# Minibinder variants against a Phascolarctobacterium protein

The target was a carboxymuconolactone decarboxylase family protein from Phascolarctobacterium, possibly a single domain of it.

Target sequence: RDILNRQERELATVGTLAGIGNVNAQLTSHMRVSMNTGISAEQLQETVRLLDKKAGPATGSNAQRVLDSLLLQK

Starting minibinder: MTLEERIKRNPKANKVAVRHLDKFHQATTREELIELLEELIEVLEEEKKKAKDPEERRALSTIEAAAKVILELLKEKQ

This is the structural model for those sequences.
Amino acid sequence: RDILNRQERELATVGTLAGIGNVNAQLTSHMRVSMNTGISAEQLQETVRLLDKKAGPATGSNAQRVLDSLLLQK
Amino acid sequence: MTLEERIKRNPKANKVAVRHLDKFHQATTREELIELLEELIEVLEEEKKKAKDPEERRALSTIEAAAKVILELLKEKQ
Repeated sequence: RDILNRQERELATVGTLAGIGNVNAQLTSHMRVSMNTGISAEQLQETVRLLDKKAGPATGSNAQRVLDSLLLQK
Repeated sequence: MTLEERIKRNPKANKVAVRHLDKFHQATTREELIELLEELIEVLEEEKKKAKDPEERRALSTIEAAAKVILELLKEKQ
């Protein structure tokens, strides 16, 4: 079935915000929405790892910082 | 920093990216989302040909690389 789910849409949004960079409030919000739609913390961590590898260490470090901060929140 | 403030600093790169964020919200199929990401990459490459400012060119390249990461992840779910 080729129906788009909200998880995939949110992942595209997270990646694009990470690429824009320095918009941490929005990146945090969409990482949280991603998890609320069912994306695991492990999948977000993998996404951040790929961003670090392919979009550069500044992008990866910022995304990792946002993810770490989000995971510390209860 | 807000998206509006971020756009002002690298307006070509960030305006294109923000427009595609709106388009992602409208997508109804995985194929459509993939096409939107491919379109984003294509537009970013065209904007790089026009950009004279090294900071703008780097911003364009960074968003393009991030979009390619997302495409890779979406295609792995097949």

All structures and binding outcomes described here were computed, and none was measured experimentally.

## L21I and R30S

The variant carrying L21I and R30S was superior by the score to the starting design. In binder helix 2, I21 kept the leucine's packing against target T16 and L17 but lost T13, while binder H25 gained contact with target R9. In helix 3, a serine hydrogen bond to target E8 replaced the arginine's salt bridge. The two contributions could not be separated here. Both edits were kept, making this variant the reference, the best design so far.

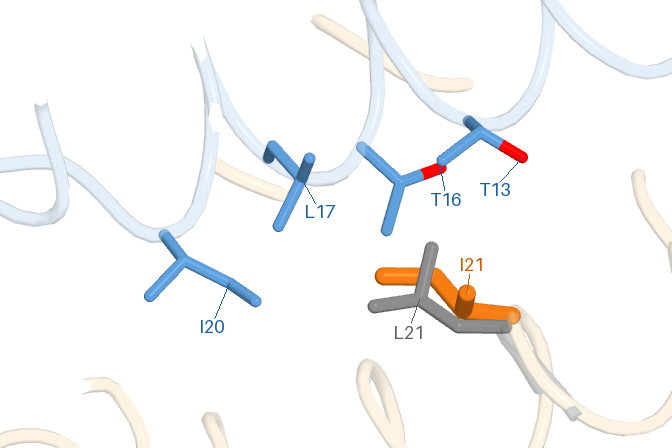
L21I is shown with the old side chain in gray, the new one in orange and target T13, T16, L17 and I20 in blue. The close-ups each come from a single predicted structure, whose polar contacts are dashed; the text goes by what most predictions agree on, which may be fewer bonds.

## F24L and L73E

Predicted binding was weaker with F24L and L73E, and neither was kept. In helix 2, the smaller L24 still lay against target A12. In helix 4, E73 retained contact with target L11, T47 and L50 and added a hydrogen bond to T47, while binder T29 lost contact with target D2. Removing an aromatic ring, placing a charge between leucines, or both may have been responsible.

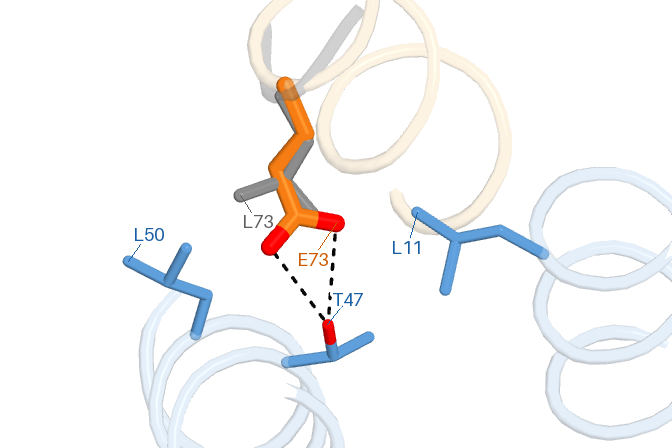
L73E is shown beside target L11, T47 and L50.

## A27S and L33M

Together, A27S and L33M strengthened predicted binding and entered the reference. Loop position 27 only grazed the target before and after. In helix 3, L33 had packed against target L4, E8 and A12, whereas M33 lay against E8 and R9. The backbones of binder H25 and T29 gained hydrogen bonds to target R9 and N5, respectively, in place of packing on R9 and D2, and binder T28 lost its backbone bond to target L4. The flexible methionine may have let the loop settle better, but neither edit was tested alone.

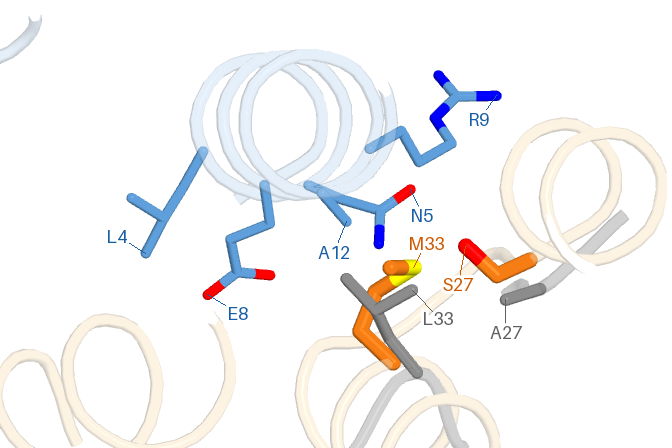
L33M and A27S are shown with target L4, N5, E8, R9 and A12.

## T28D

T28D left predicted binding essentially unchanged and was not adopted. Both threonine and aspartate merely brushed target N5 from the loop, suggesting that this side chain contributed little. The backbone hydrogen bond to target R9 moved from binder H25 to S27.

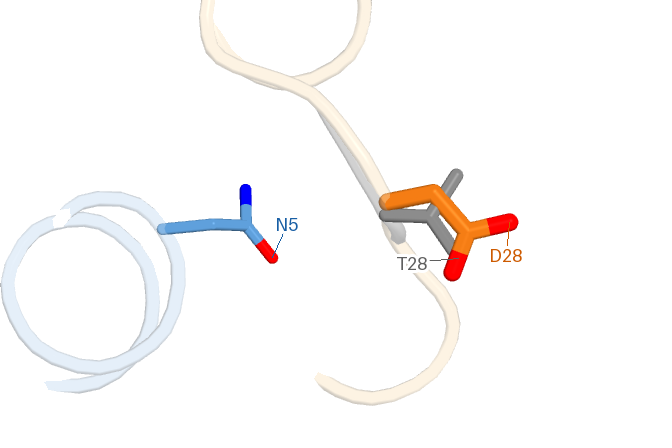
T28D is shown next to target N5.

## L3D and A17Q

The variant with L3D and A17Q was far inferior by the score and was discarded. In the reference, L3 in helix 1 packed against target I20 and V23, and A17 in helix 2 also met I20. The variant could not be placed reliably on the target, so its contacts were unknown. A charge and a larger polar side chain probably suited this hydrophobic patch poorly, although either edit could have dominated.

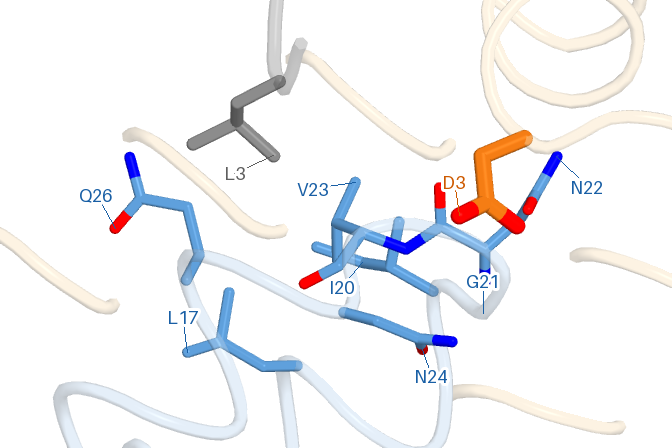
L3D is shown with the variant laid onto the earlier design's pose, near target I20, V23 and Q26.

## M33K and A66T

Combining M33K with A66T made predicted binding much weaker, so the reference stood. Binder M33 had rested against target E8 and R9, and A66 in helix 4 had lightly touched target G15, G19, L51 and A55. No dependable binding geometry emerged for the variant. Lysine may have been repelled by R9, or the branched threonine may have crowded a close approach between helices.

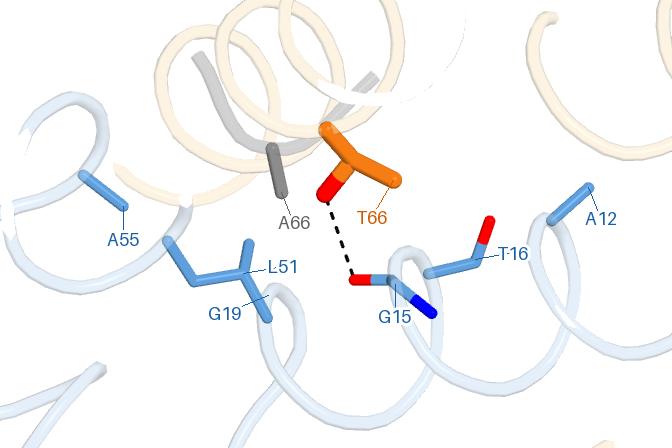
A66T is shown with target G15, G19, L51 and A55.

## F24H

F24H alone was far inferior by the score and was not kept. The phenylalanine had packed against target A12. Histidine retained that contact, added packing on target R9 and T13, and hydrogen-bonded to T13 and the R9 backbone. Among other shifts, binder T29 lost its bond to target N5. The added contacts did not translate into a better design, possibly because burying a polar ring cost more than its hydrogen bonds returned.

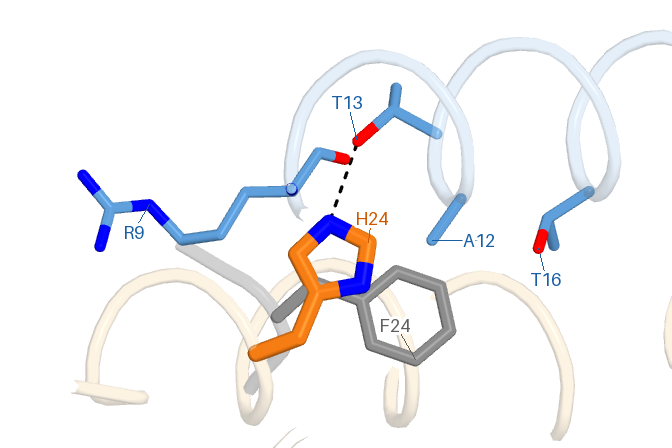
F24H is shown against target R9, A12, T13 and T16.

## K77R

With K77R, predicted binding was stronger, and the edit joined the reference. The lysine, at the end of helix 4, had scarcely reached target Q7 and Q43. Arginine formed a hydrogen bond to Q7 and a salt bridge with target E8. Its longer reach and broad guanidinium group probably allowed it to engage both neighbours without changing the binder's charge.

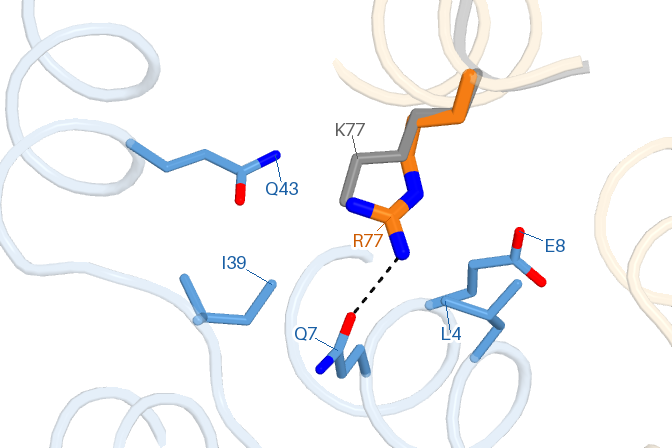
K77R is shown with target L4, Q7, E8, I39 and Q43.

## E76A

The E76A variant was level with the reference by the score and was not carried forward. Neither side chain at this helix 4 position made a persistent target contact. Binder L3 lost its packing on target Q26, and binder R77 its salt bridge with target E8, without evident net cost.

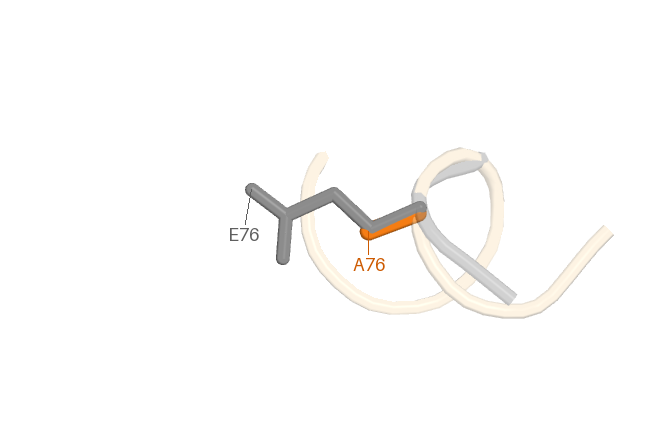
E76A is shown with no target residue close enough to be drawn.

## N14R

N14R made no appreciable difference to predicted binding, and the asparagine was retained. In helix 2, N14 had only skimmed target I20, and arginine found no steady partner. Binder L3 and R6 lost packing on I20, and L3 also on target Q26. The contacts did not explain why these losses were tolerated.

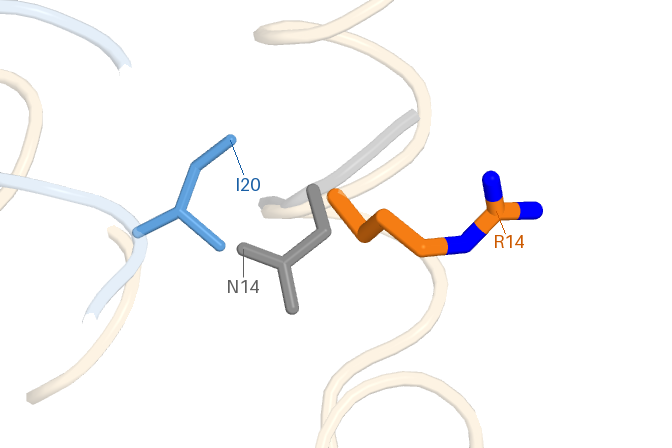
N14R is shown near target I20.

## S27Y

S27Y weakened predicted binding and was dropped. In the current reference, this loop serine hydrogen-bonded to target N5, whereas tyrosine made only glancing contact with target R9. The backbone bonds from binder H25 to R9 and from binder T29 to N5 also disappeared, although binder T28 gained one to N5. The bulky ring probably fitted poorly into this polar network.

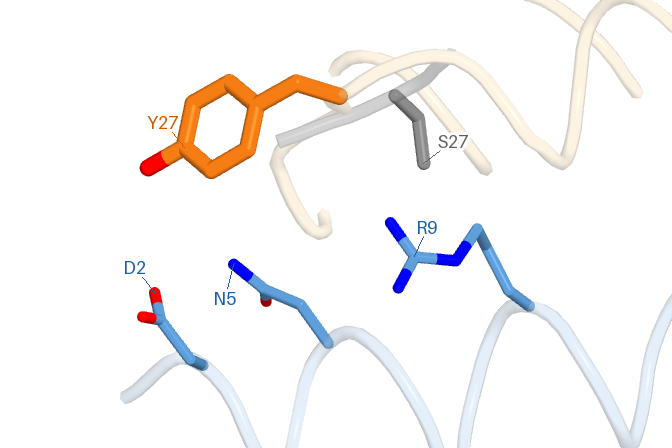
S27Y is shown with target D2, N5 and R9.

## F24M and T28E

Predicted binding was much weaker for F24M with T28E, and both were rejected. M24 still touched target A12, and E28 made a backbone hydrogen bond to target N5, which threonine had only brushed. Binder L3 lost packing on target I20 and Q26. Given the earlier tolerance of T28D, loss of the phenyl ring seemed the likelier cause, though this variant did not isolate it.

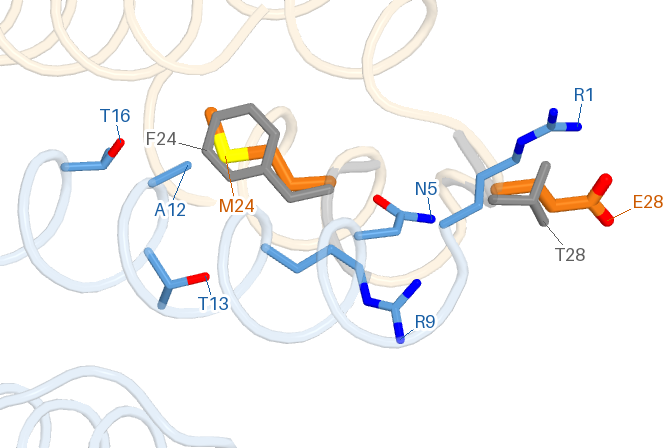
F24M and T28E are shown with target N5, R9, A12, T13 and T16.

## H25M and T28E

Pairing H25M with T28E gave a variant comparable to the reference by the score, and neither edit was adopted. In helix 2, M25 packed against target R9, E10 and T13, replacing hydrogen bonds to R9 and T13, while binder S27 took over the backbone bond to R9. Packing may thus have offset the lost polar contact. E28 stayed peripheral, and its tolerance here pointed further to F24M as the liability in the preceding variant.

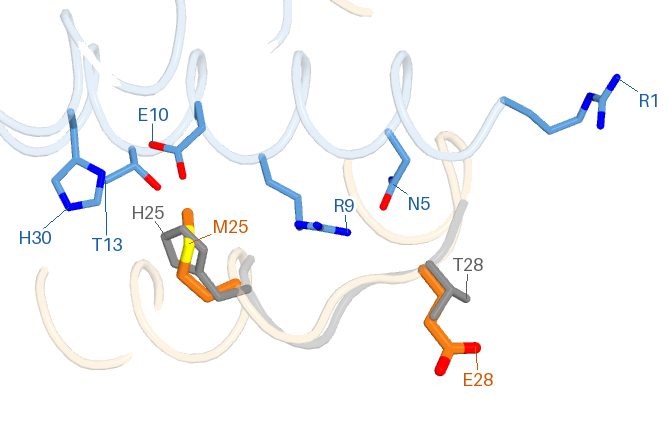
H25M and T28E are shown with target N5, R9, E10 and T13.

## S30R

Restoring the starting arginine through S30R proved far inferior by the score, so serine stayed. R30 exchanged the serine's hydrogen bond to target E8 for a salt bridge and gained a backbone bond with target D2. However, binder S27 and T29 both lost their bonds to target N5. This single edit showed that serine was favored in this background, perhaps because a small residue let the preceding loop sit against N5.

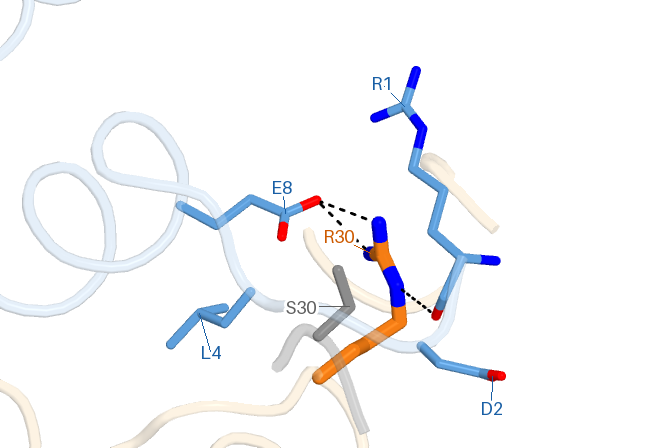
S30R is shown with target R1, D2, L4 and E8.

## F24H in the R77 background

Repeated on the reference that now carried R77, F24H again made predicted binding much weaker and was set aside. Histidine kept the contact with target A12 and both packed against and hydrogen-bonded to target T13. Binder S27 and T29 lost their bonds to target N5, and binder M33 shifted from target E8 to A12, suggesting that the disturbance spread beyond the edited site.

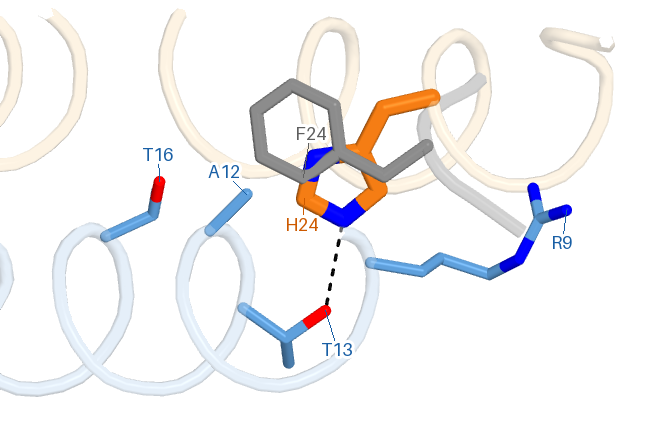
F24H is shown among target R9, A12, T13 and T16.

## F24Q

By the score, F24Q was far inferior to the reference and was not retained. Glutamine touched target A12, as phenylalanine had, and added hydrogen bonds to target T13 and T16. The binder loop again lost its bonds to target N5. As with histidine, polar contacts apparently could not replace a large nonpolar ring.

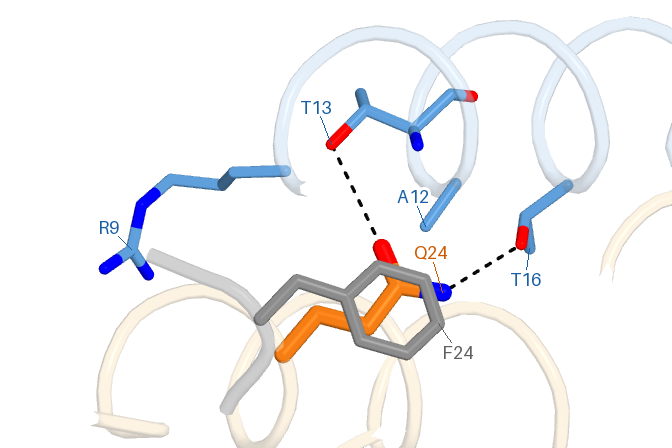
F24Q is shown beside target R9, A12, T13 and T16.

## F24N

F24N greatly weakened predicted binding, and phenylalanine remained. The modelled complex was too uncertain for contacts to be assigned. Being short and polar, asparagine probably could not fill the space that the ring had occupied against target A12.

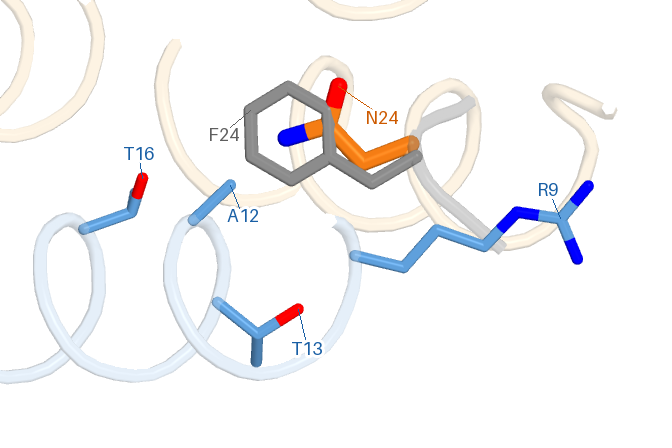
F24N is shown with target R9, A12, T13 and T16.

## Final design: L21I, A27S, R30S, L33M and K77R

The best design was the reference established by K77R. It was far superior to the starting design by the score, and its interface was predicted with confidence.

Final sequence: MTLEERIKRNPKANKVAVRHIDKFHQSTTSEEMIELLEELIEVLEEEKKKAKDPEERRALSTIEAAAKVILELLKERQ

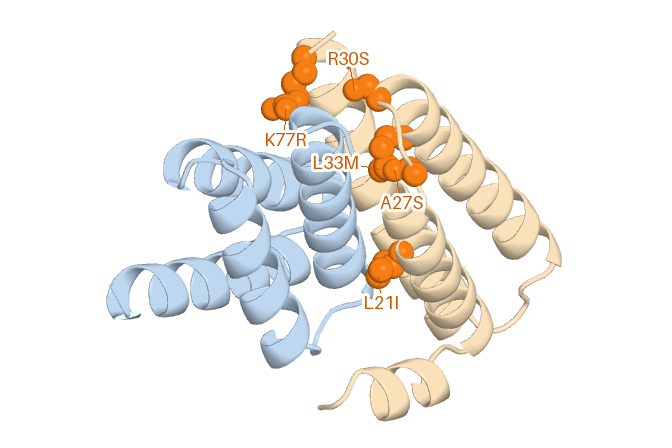
The whole final complex is shown with the target in pale blue, the binder in pale orange and side chains that differ from the start as orange spheres.

## What the predictions favored

The predictions favored a largely nonpolar binder face against the target's helices. Binder L3, A17 and I63 gathered around target I20, with binder R6 bonding to the backbone there, and binder I21 covered target T16 and L17. Along helix 4, V69, I70 and L73 lay against a surface that included target L11, L50 and L51. The clearest preference was for phenylalanine at binder position 24, against target A12. Every variant that replaced it was inferior, although leucine and methionine were tested only alongside other edits.

Around target N5, Q7, E8 and R9, the favored arrangement combined small polar serines at binder positions 27 and 30, backbone hydrogen bonds from H25 and T29, a flexible nonpolar methionine at 33 and a long, positively charged arginine at 77. Binder positions 14, 28 and 76 tolerated the edits tried without benefit, as did 25 in a paired edit.

The predictions argued against polar residues at binder position 24, tyrosine at 27 and arginine at 30. With less certainty, because the edits came in pairs, they also disfavored charges at 3, 33 and 73 and larger polar replacements for A17 and A66. An added hydrogen bond or salt bridge was not by itself a sign of stronger predicted binding, particularly when the loop's existing bonds to target N5 were lost in exchange.